Biochemist: A phenylalanine on a helix marks the site on our target, a BLUF domain protein from Methylobacterium.

The target's sequence is: MEGSLLYVSRRMSSDVEIRNIVETSLARNAQLGITGALVASRERFAQILEGSRAAVDALMDSIRRDRRHAGVEVLVYDDIDRRRFADWTLAYSGASVFVDGLIGTLTERATPLPHRGDVHRLIQAIGELARARIWRPGKLGPP

The starting minibinder, of 64 residues, is: SHRKLNKRETAEFFEAAHARAAADPSFGGDAGQLEAIKRIMQRMVASMDPDETFTVDELEYLTN

Modelled complex:
């Protein structure tokens, strides 16, 4: 049974630490059969992880203990028939106000405003960032 | 005040915000990042139901 998990968190890591996270994640996630994408914005992480539920659950235990971020919140964790990502990639790393604000607006609202399909919008946005090939350590080309 | 924007008004807001980002070297990333942001804005507008709105505060938070 395969799942797709989206979480967000507050970034507590430097750009050097992001490079280390990515290098470790590429090897580990390939070995675990995990695909997906990480977005590292100025103050936030958002990540999609796809794989067997056992592998994703074990990885999430490690992710929750990682002090390079805080406040891990799982927004959705669904069974899937088909993966969105061919491999695991860093979809975005940078200081864009839009990318950081997108994660914040869609996930961290101060008021109980109704959901506007915001989780789906975030998933689609992460996909667009991944397809833009902003960096390319192993990403397959977009269609 | 522009407290709520419909689909068309949101599209116009995003177009103006993207144009500002594209003209500001300190704000925008490379051309691929700017194109991805444009596509995200377009998909957000396309996903809006006919009577759905975003508030000006929400859109300003995204773009400022």
């Amino acid at each position: 049974m395969e799942g797709s998990l989206l979480y967000v968190s507050r970034r507590m890591s430097s750009d050097v630490e992001i490079r280390n996270i990515v290098e470790t994640s590429l090897a580990r996630n390939a070995q675990l059969g995990i695909t997906g994408a990480l977005v590292a914005s100025r103050e936030r992480f958002a990540q999609i992880l796809e794989g067997s539920r056992a592998a994703v659950d074990a990885l999430m235990d490690s992710i929750r203990r990682d002090r390079r971020h805080a406040g891990v919140e799982v927004l959705v964790y669904d069974d899937i028939d088909r993966r969105r990502f061919a491999d695991w990639t860093l979809a975005y790393s940078g200081a864009s106000v839009f990318v950081d604000g997108l994660i914040g607006t869609l996930t961290e609202r101060a008021t109980p405003l109704p959901h506007r399909g915001d989780v789906h919008r975030l998933i689609q946005a992460i996909g667009e960032l991944a397809r833009a090939r902003i960096w390319r350590p192993g990403k397959l080309g977009p269609p | 005040s522009h407290r709520k924007l419909n689909k068309r008004e949101t599209a116009e807001f995003f177009e103006a915000a993207h144009a500002r980002a594209a003209a500001d070297p300190s704000f925008g990333g490379d051309a691929g990042q700017l194109e991805a942001i444009k596509r995200i804005m377009q998909r957000m507008v396309a996903s809006m139901d006919p009577d759905e709105t975003f508030t000006v505060d929400e859109l300003e938070y995204l773009t400022n």

How do they meet?

Structural biologist: That phenylalanine, target F98, lies against I37, I40 and M41 of the binder's second helix and L62 of its third. Nearby, target R109, R121 and E128 form salt bridges with the binder. All the structures and binding changes here are computed, not measured. Each variant is compared with the template, the best design so far.

Biochemist: What does E52->D do in the binder?

Structural biologist: It is predicted to weaken binding greatly. E52, in the loop before the third helix, forms a salt bridge with target R121, whereas D52 only grazes target R116. Aspartate keeps the charge but probably lacks the reach.

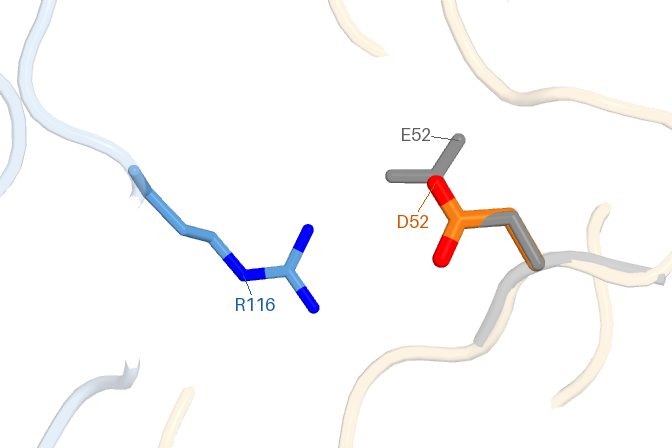
E52->D near target R116, with the old binder overlaid on the new pose; old side chains are gray, new ones orange and target residues blue. The close-ups each come from a single predicted structure, whose polar contacts are dashed; the description keeps to bonds found in a majority of the models.

Biochemist: And L62->I?

Structural biologist: Predicted binding is much stronger, and this becomes the template. Both side chains rest on target F98, G101, L102 and T105, but I62 adds a hydrogen bond between its backbone and F98's. The different shape may let the third helix settle better.

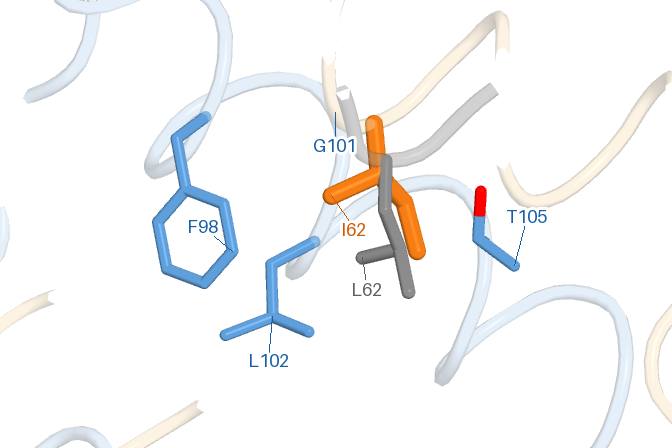
L62->I with target F98, G101, L102 and T105.

Biochemist: What about A36->V/Y61->R?

Structural biologist: The pair scores above the template and is carried forward. In the second helix, valine packs against target A132 and I134, which alanine hardly reaches. In the third, R61 trades tyrosine's contacts with target R44 and G101 for a salt bridge to E108. Either mutation could be responsible.

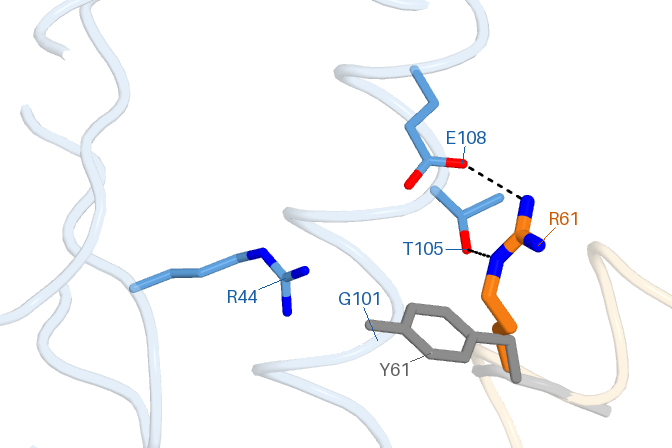
Y61->R with target R44, G101, T105 and E108.

Biochemist: How does V36->W/M41->I/E58->Y/R61->G fare?

Structural biologist: It is expected to be a far weaker binder, and its placement is uncertain. It removes the charges that pair with target R109 and E108, while tryptophan may crowd target A132 and I134. These effects can't be separated.

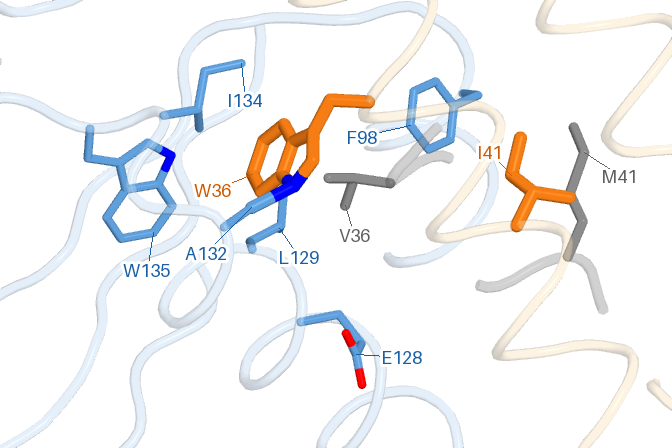
V36->W/M41->I with target F98, E128, L129, A132, I134 and W135.

Biochemist: And F54->L, in the loop before the third helix?

Structural biologist: Predicted binding is reduced. Both residues lie against target R109, so the contacts don't explain it, though a flat ring may suit arginine better.

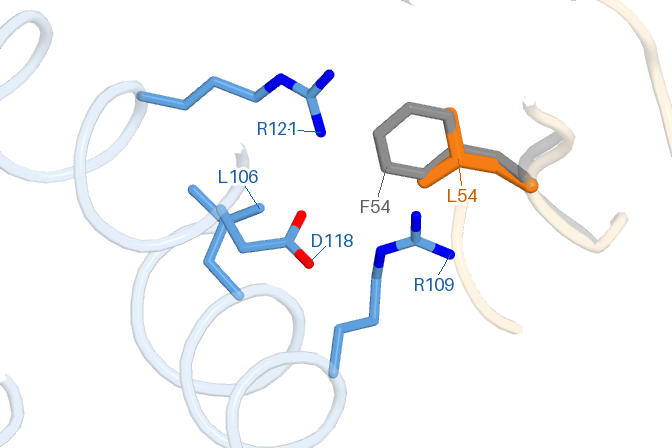
F54->L with target L106, R109, D118 and R121.

Biochemist: What happens with I37->Y/R43->S?

Structural biologist: Predicted binding is about unchanged, so the template stays. Tyrosine keeps the contact with target F98, reaches V99 and hydrogen-bonds to S96. Further along the second helix, serine gives up the salt bridge to target E128. The changes may cancel, or each may matter little.

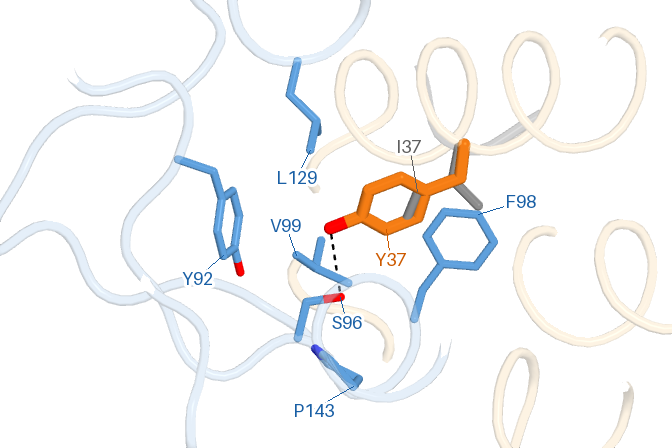
I37->Y with target S96, F98 and V99.

Biochemist: And F54->E/R61->I?

Structural biologist: That scores far below the template, with no reliable bound arrangement. The ring beside target R109 is gone, as is the charge paired with target E108, and either loss could contribute.

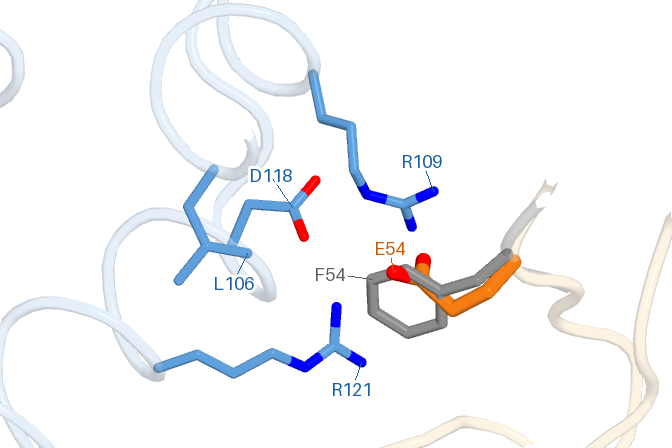
F54->E overlaid on the template's pose, with target L106, R109, D118 and R121.

Biochemist: What of I37->E/I40->N/T53->E/E58->R?

Structural biologist: Predicted binding is much weaker, and the new contacts can't be trusted. In the template, both isoleucines cover target F98, and E58 pairs with target R109. Polar groups probably suit that ring poorly, and R58 could repel the target's arginine.

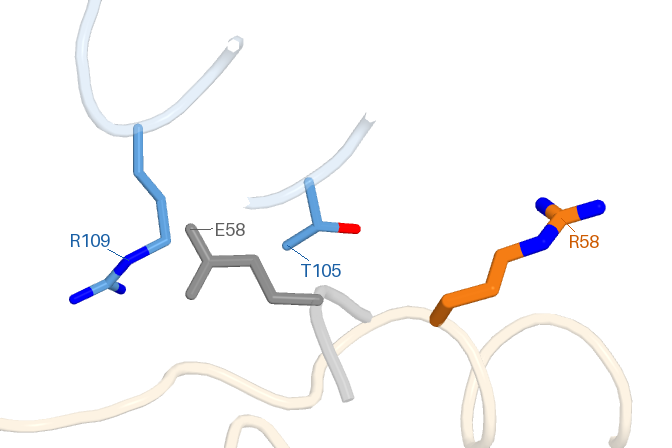
E58->R overlaid on the template's pose, with target T105 and R109.

Biochemist: How about A21->M/S26->A/G29->Y/Q33->M?

Structural biologist: The set is predicted to strengthen binding and becomes the template. M21 reaches target F98 from the first helix, where alanine has no lasting contact. In the following loop, Y29 newly rests on target S96 and hydrogen-bonds to it and to the backbone of F98. M33, in the second helix, adds target Y92 to glutamine's contact with I134, while position 26 stays out of the interface. Fuller coverage around F98 plausibly helps, but no mutation can be credited alone.

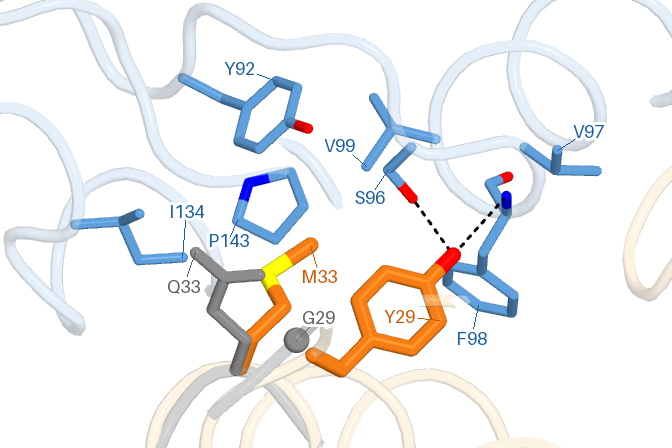
Q33->M/G29->Y with target Y92, S96, F98 and I134.

Biochemist: And G28->Q?

Structural biologist: It scores level with the template and isn't kept. Neither residue at this loop position makes a consistent contact with the target.

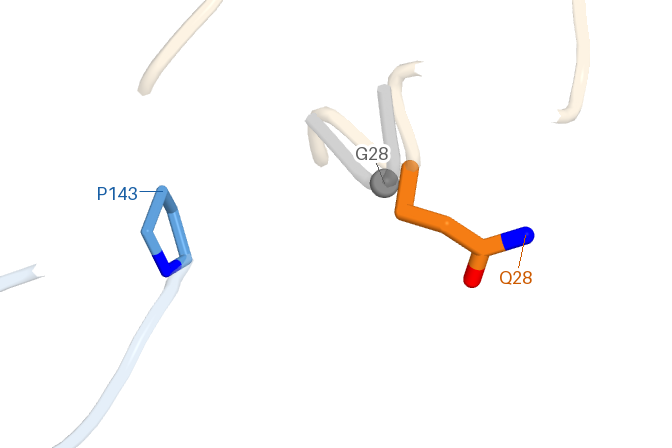
G28->Q with target P143.

Biochemist: What does I62->M do?

Structural biologist: Predicted binding hardly moves, so isoleucine stays. Methionine covers the same target F98, G101, L102 and T105. It also makes the backbone hydrogen bond to F98, which the current template no longer shows, suggesting that this bond alone isn't decisive.

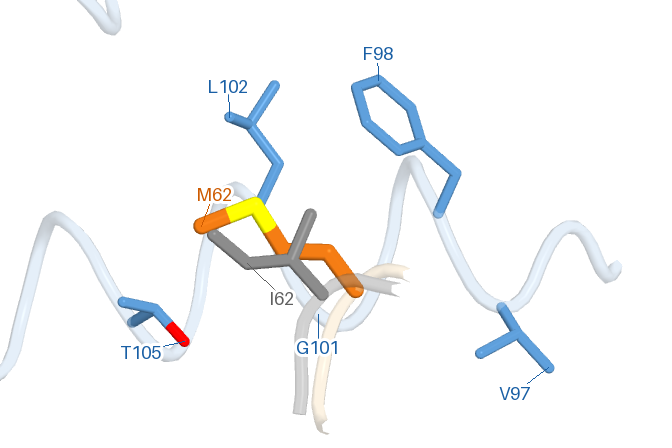
I62->M with target V97, F98, G101, L102 and T105.

Biochemist: And I37->L?

Structural biologist: It is expected to bind about as well, and the template stands. Leucine meets target F98 as isoleucine does, so either hydrophobic shape seems to serve.

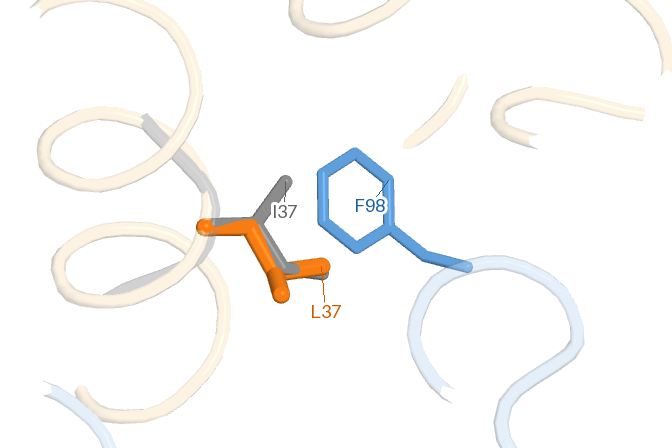
I37->L with target F98.

Biochemist: What about M48->W/E52->G/E58->L/N64->D?

Structural biologist: Predicted binding is sharply reduced, and the binder has no dependable position. In the template, E52 pairs with target R109 and R121, and E58 with R109, while binder M48 and N64 only brush the surface. Losing the glutamates is the likeliest cause, though it isn't isolated.

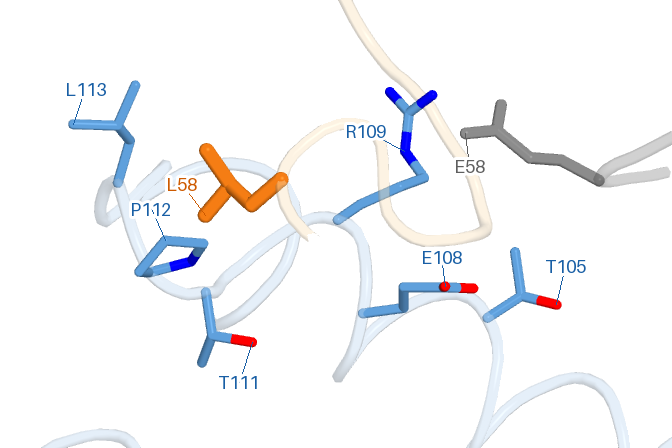
E58->L overlaid on the template's pose, with target T105, E108 and R109.

Biochemist: How does E58->D/R61->Q compare?

Structural biologist: It scores about the same and isn't adopted. Aspartate still touches target T105 and pairs with R109. Glutamine exchanges the salt bridge to target E108 for packing and a hydrogen bond with T105, so that bridge appears replaceable.

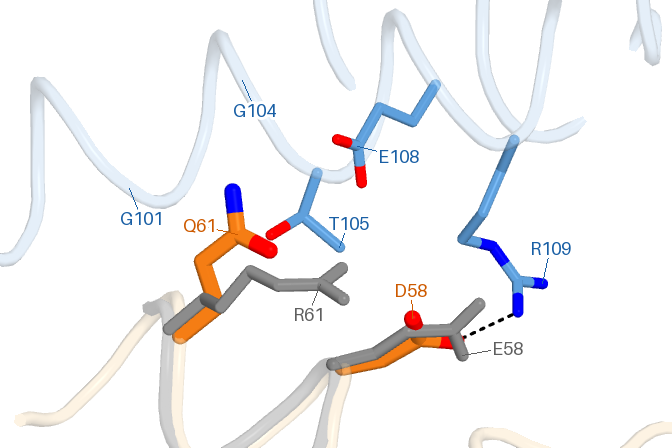
E58->D/R61->Q with target T105, E108 and R109.

Biochemist: And Y29->H/R43->E?

Structural biologist: Predicted binding is essentially unchanged, leaving the template in place. Histidine keeps the hydrogen bond to target S96 but drops tyrosine's other contacts. E43 puts a like charge beside target E128 in place of a salt bridge, which suggests that charge at 43 matters little.

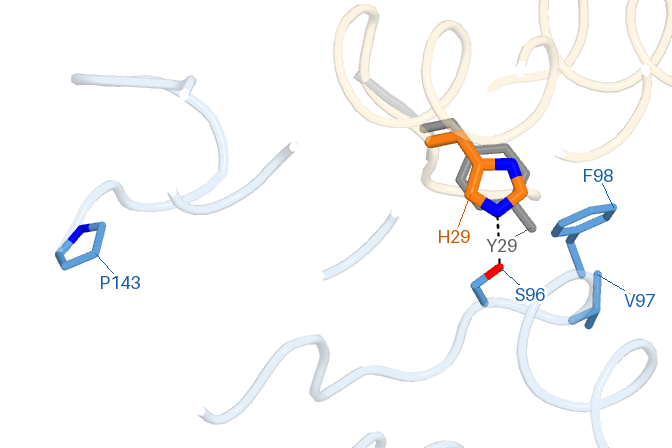
Y29->H with target S96, V97, F98 and P143.

Biochemist: What happens with T53->Y/I62->V?

Structural biologist: Binding is expected to be similar, and neither is kept. Loop residue 53 hydrogen-bonds to target R109 through its backbone, which tyrosine can do too. The smaller valine loses target G101 but still meets F98, L102 and T105.

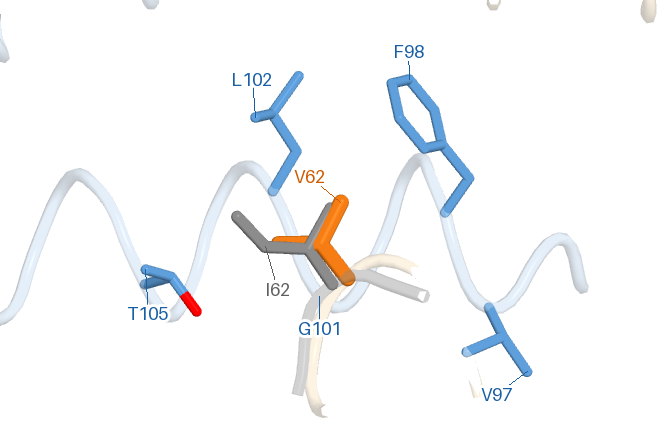
I62->V with target V97, F98, G101, L102 and T105.

Biochemist: And G28->M/I37->Y/R39->H/M48->Y?

Structural biologist: It is predicted to weaken binding severely, with no trustworthy complex to inspect. H39, in the second helix, probably forfeits arginine's salt bridge to target E128. Y37, tolerated in an earlier pair, might now crowd binder M21 and Y29 around target F98. The cause remains unresolved.

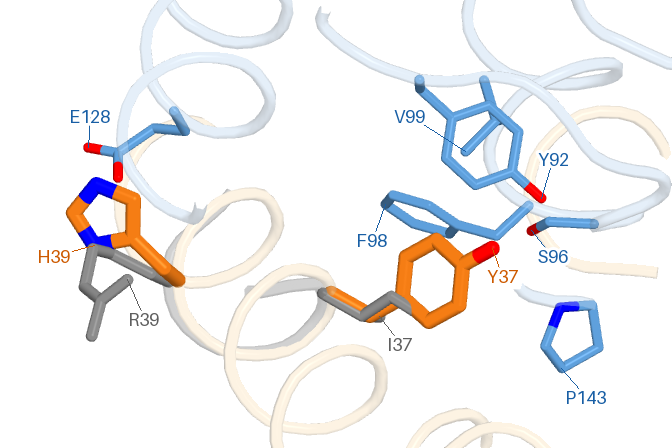
I37->Y/R39->H overlaid on the template's pose, with target S96, F98, V99 and E128.

Biochemist: Which design is best overall?

Structural biologist: The one carrying A21->M/S26->A/G29->Y/Q33->M/A36->V/Y61->R/L62->I, whose predicted binding is far stronger than the starting design's.

Its sequence is: SHRKLNKRETAEFFEAAHARMAADPAFGYDAGMLEVIKRIMQRMVASMDPDETFTVDELERITN

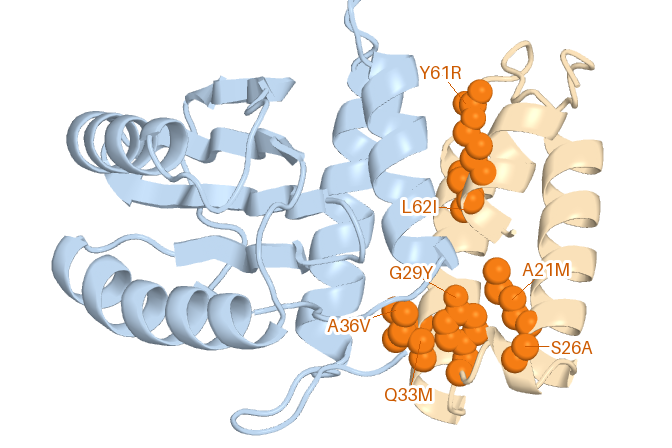
The whole final complex, with the target pale blue, the binder pale orange and side chains that differ from the start as orange spheres.

Biochemist: So what does this target want from a binder?

Structural biologist: The predictions favor hydrophobic side chains around target F98, supplied by binder positions 21, 37, 40, 41 and 62. Isoleucine or leucine serves at 37, while 62 favors isoleucine over leucine and tolerates methionine or valine. The best design also has a hydrogen-bonding ring at 29 facing target S96, and methionine at 33 and valine at 36 against target I134, though these come from grouped mutations.

Among the charges, the predictions favor glutamate at 52 for target R121 and an acid at 58 for target R109, with phenylalanine at 54 alongside. Arginine at 39 is prudent to keep opposite target E128, whereas 43 and 61 seem more adaptable. They argue against shortening binder E52 or putting leucine at 54 and, less certainly, against removing the acids, putting small polar or charged groups at 37 and 40, or placing a very bulky residue at 36.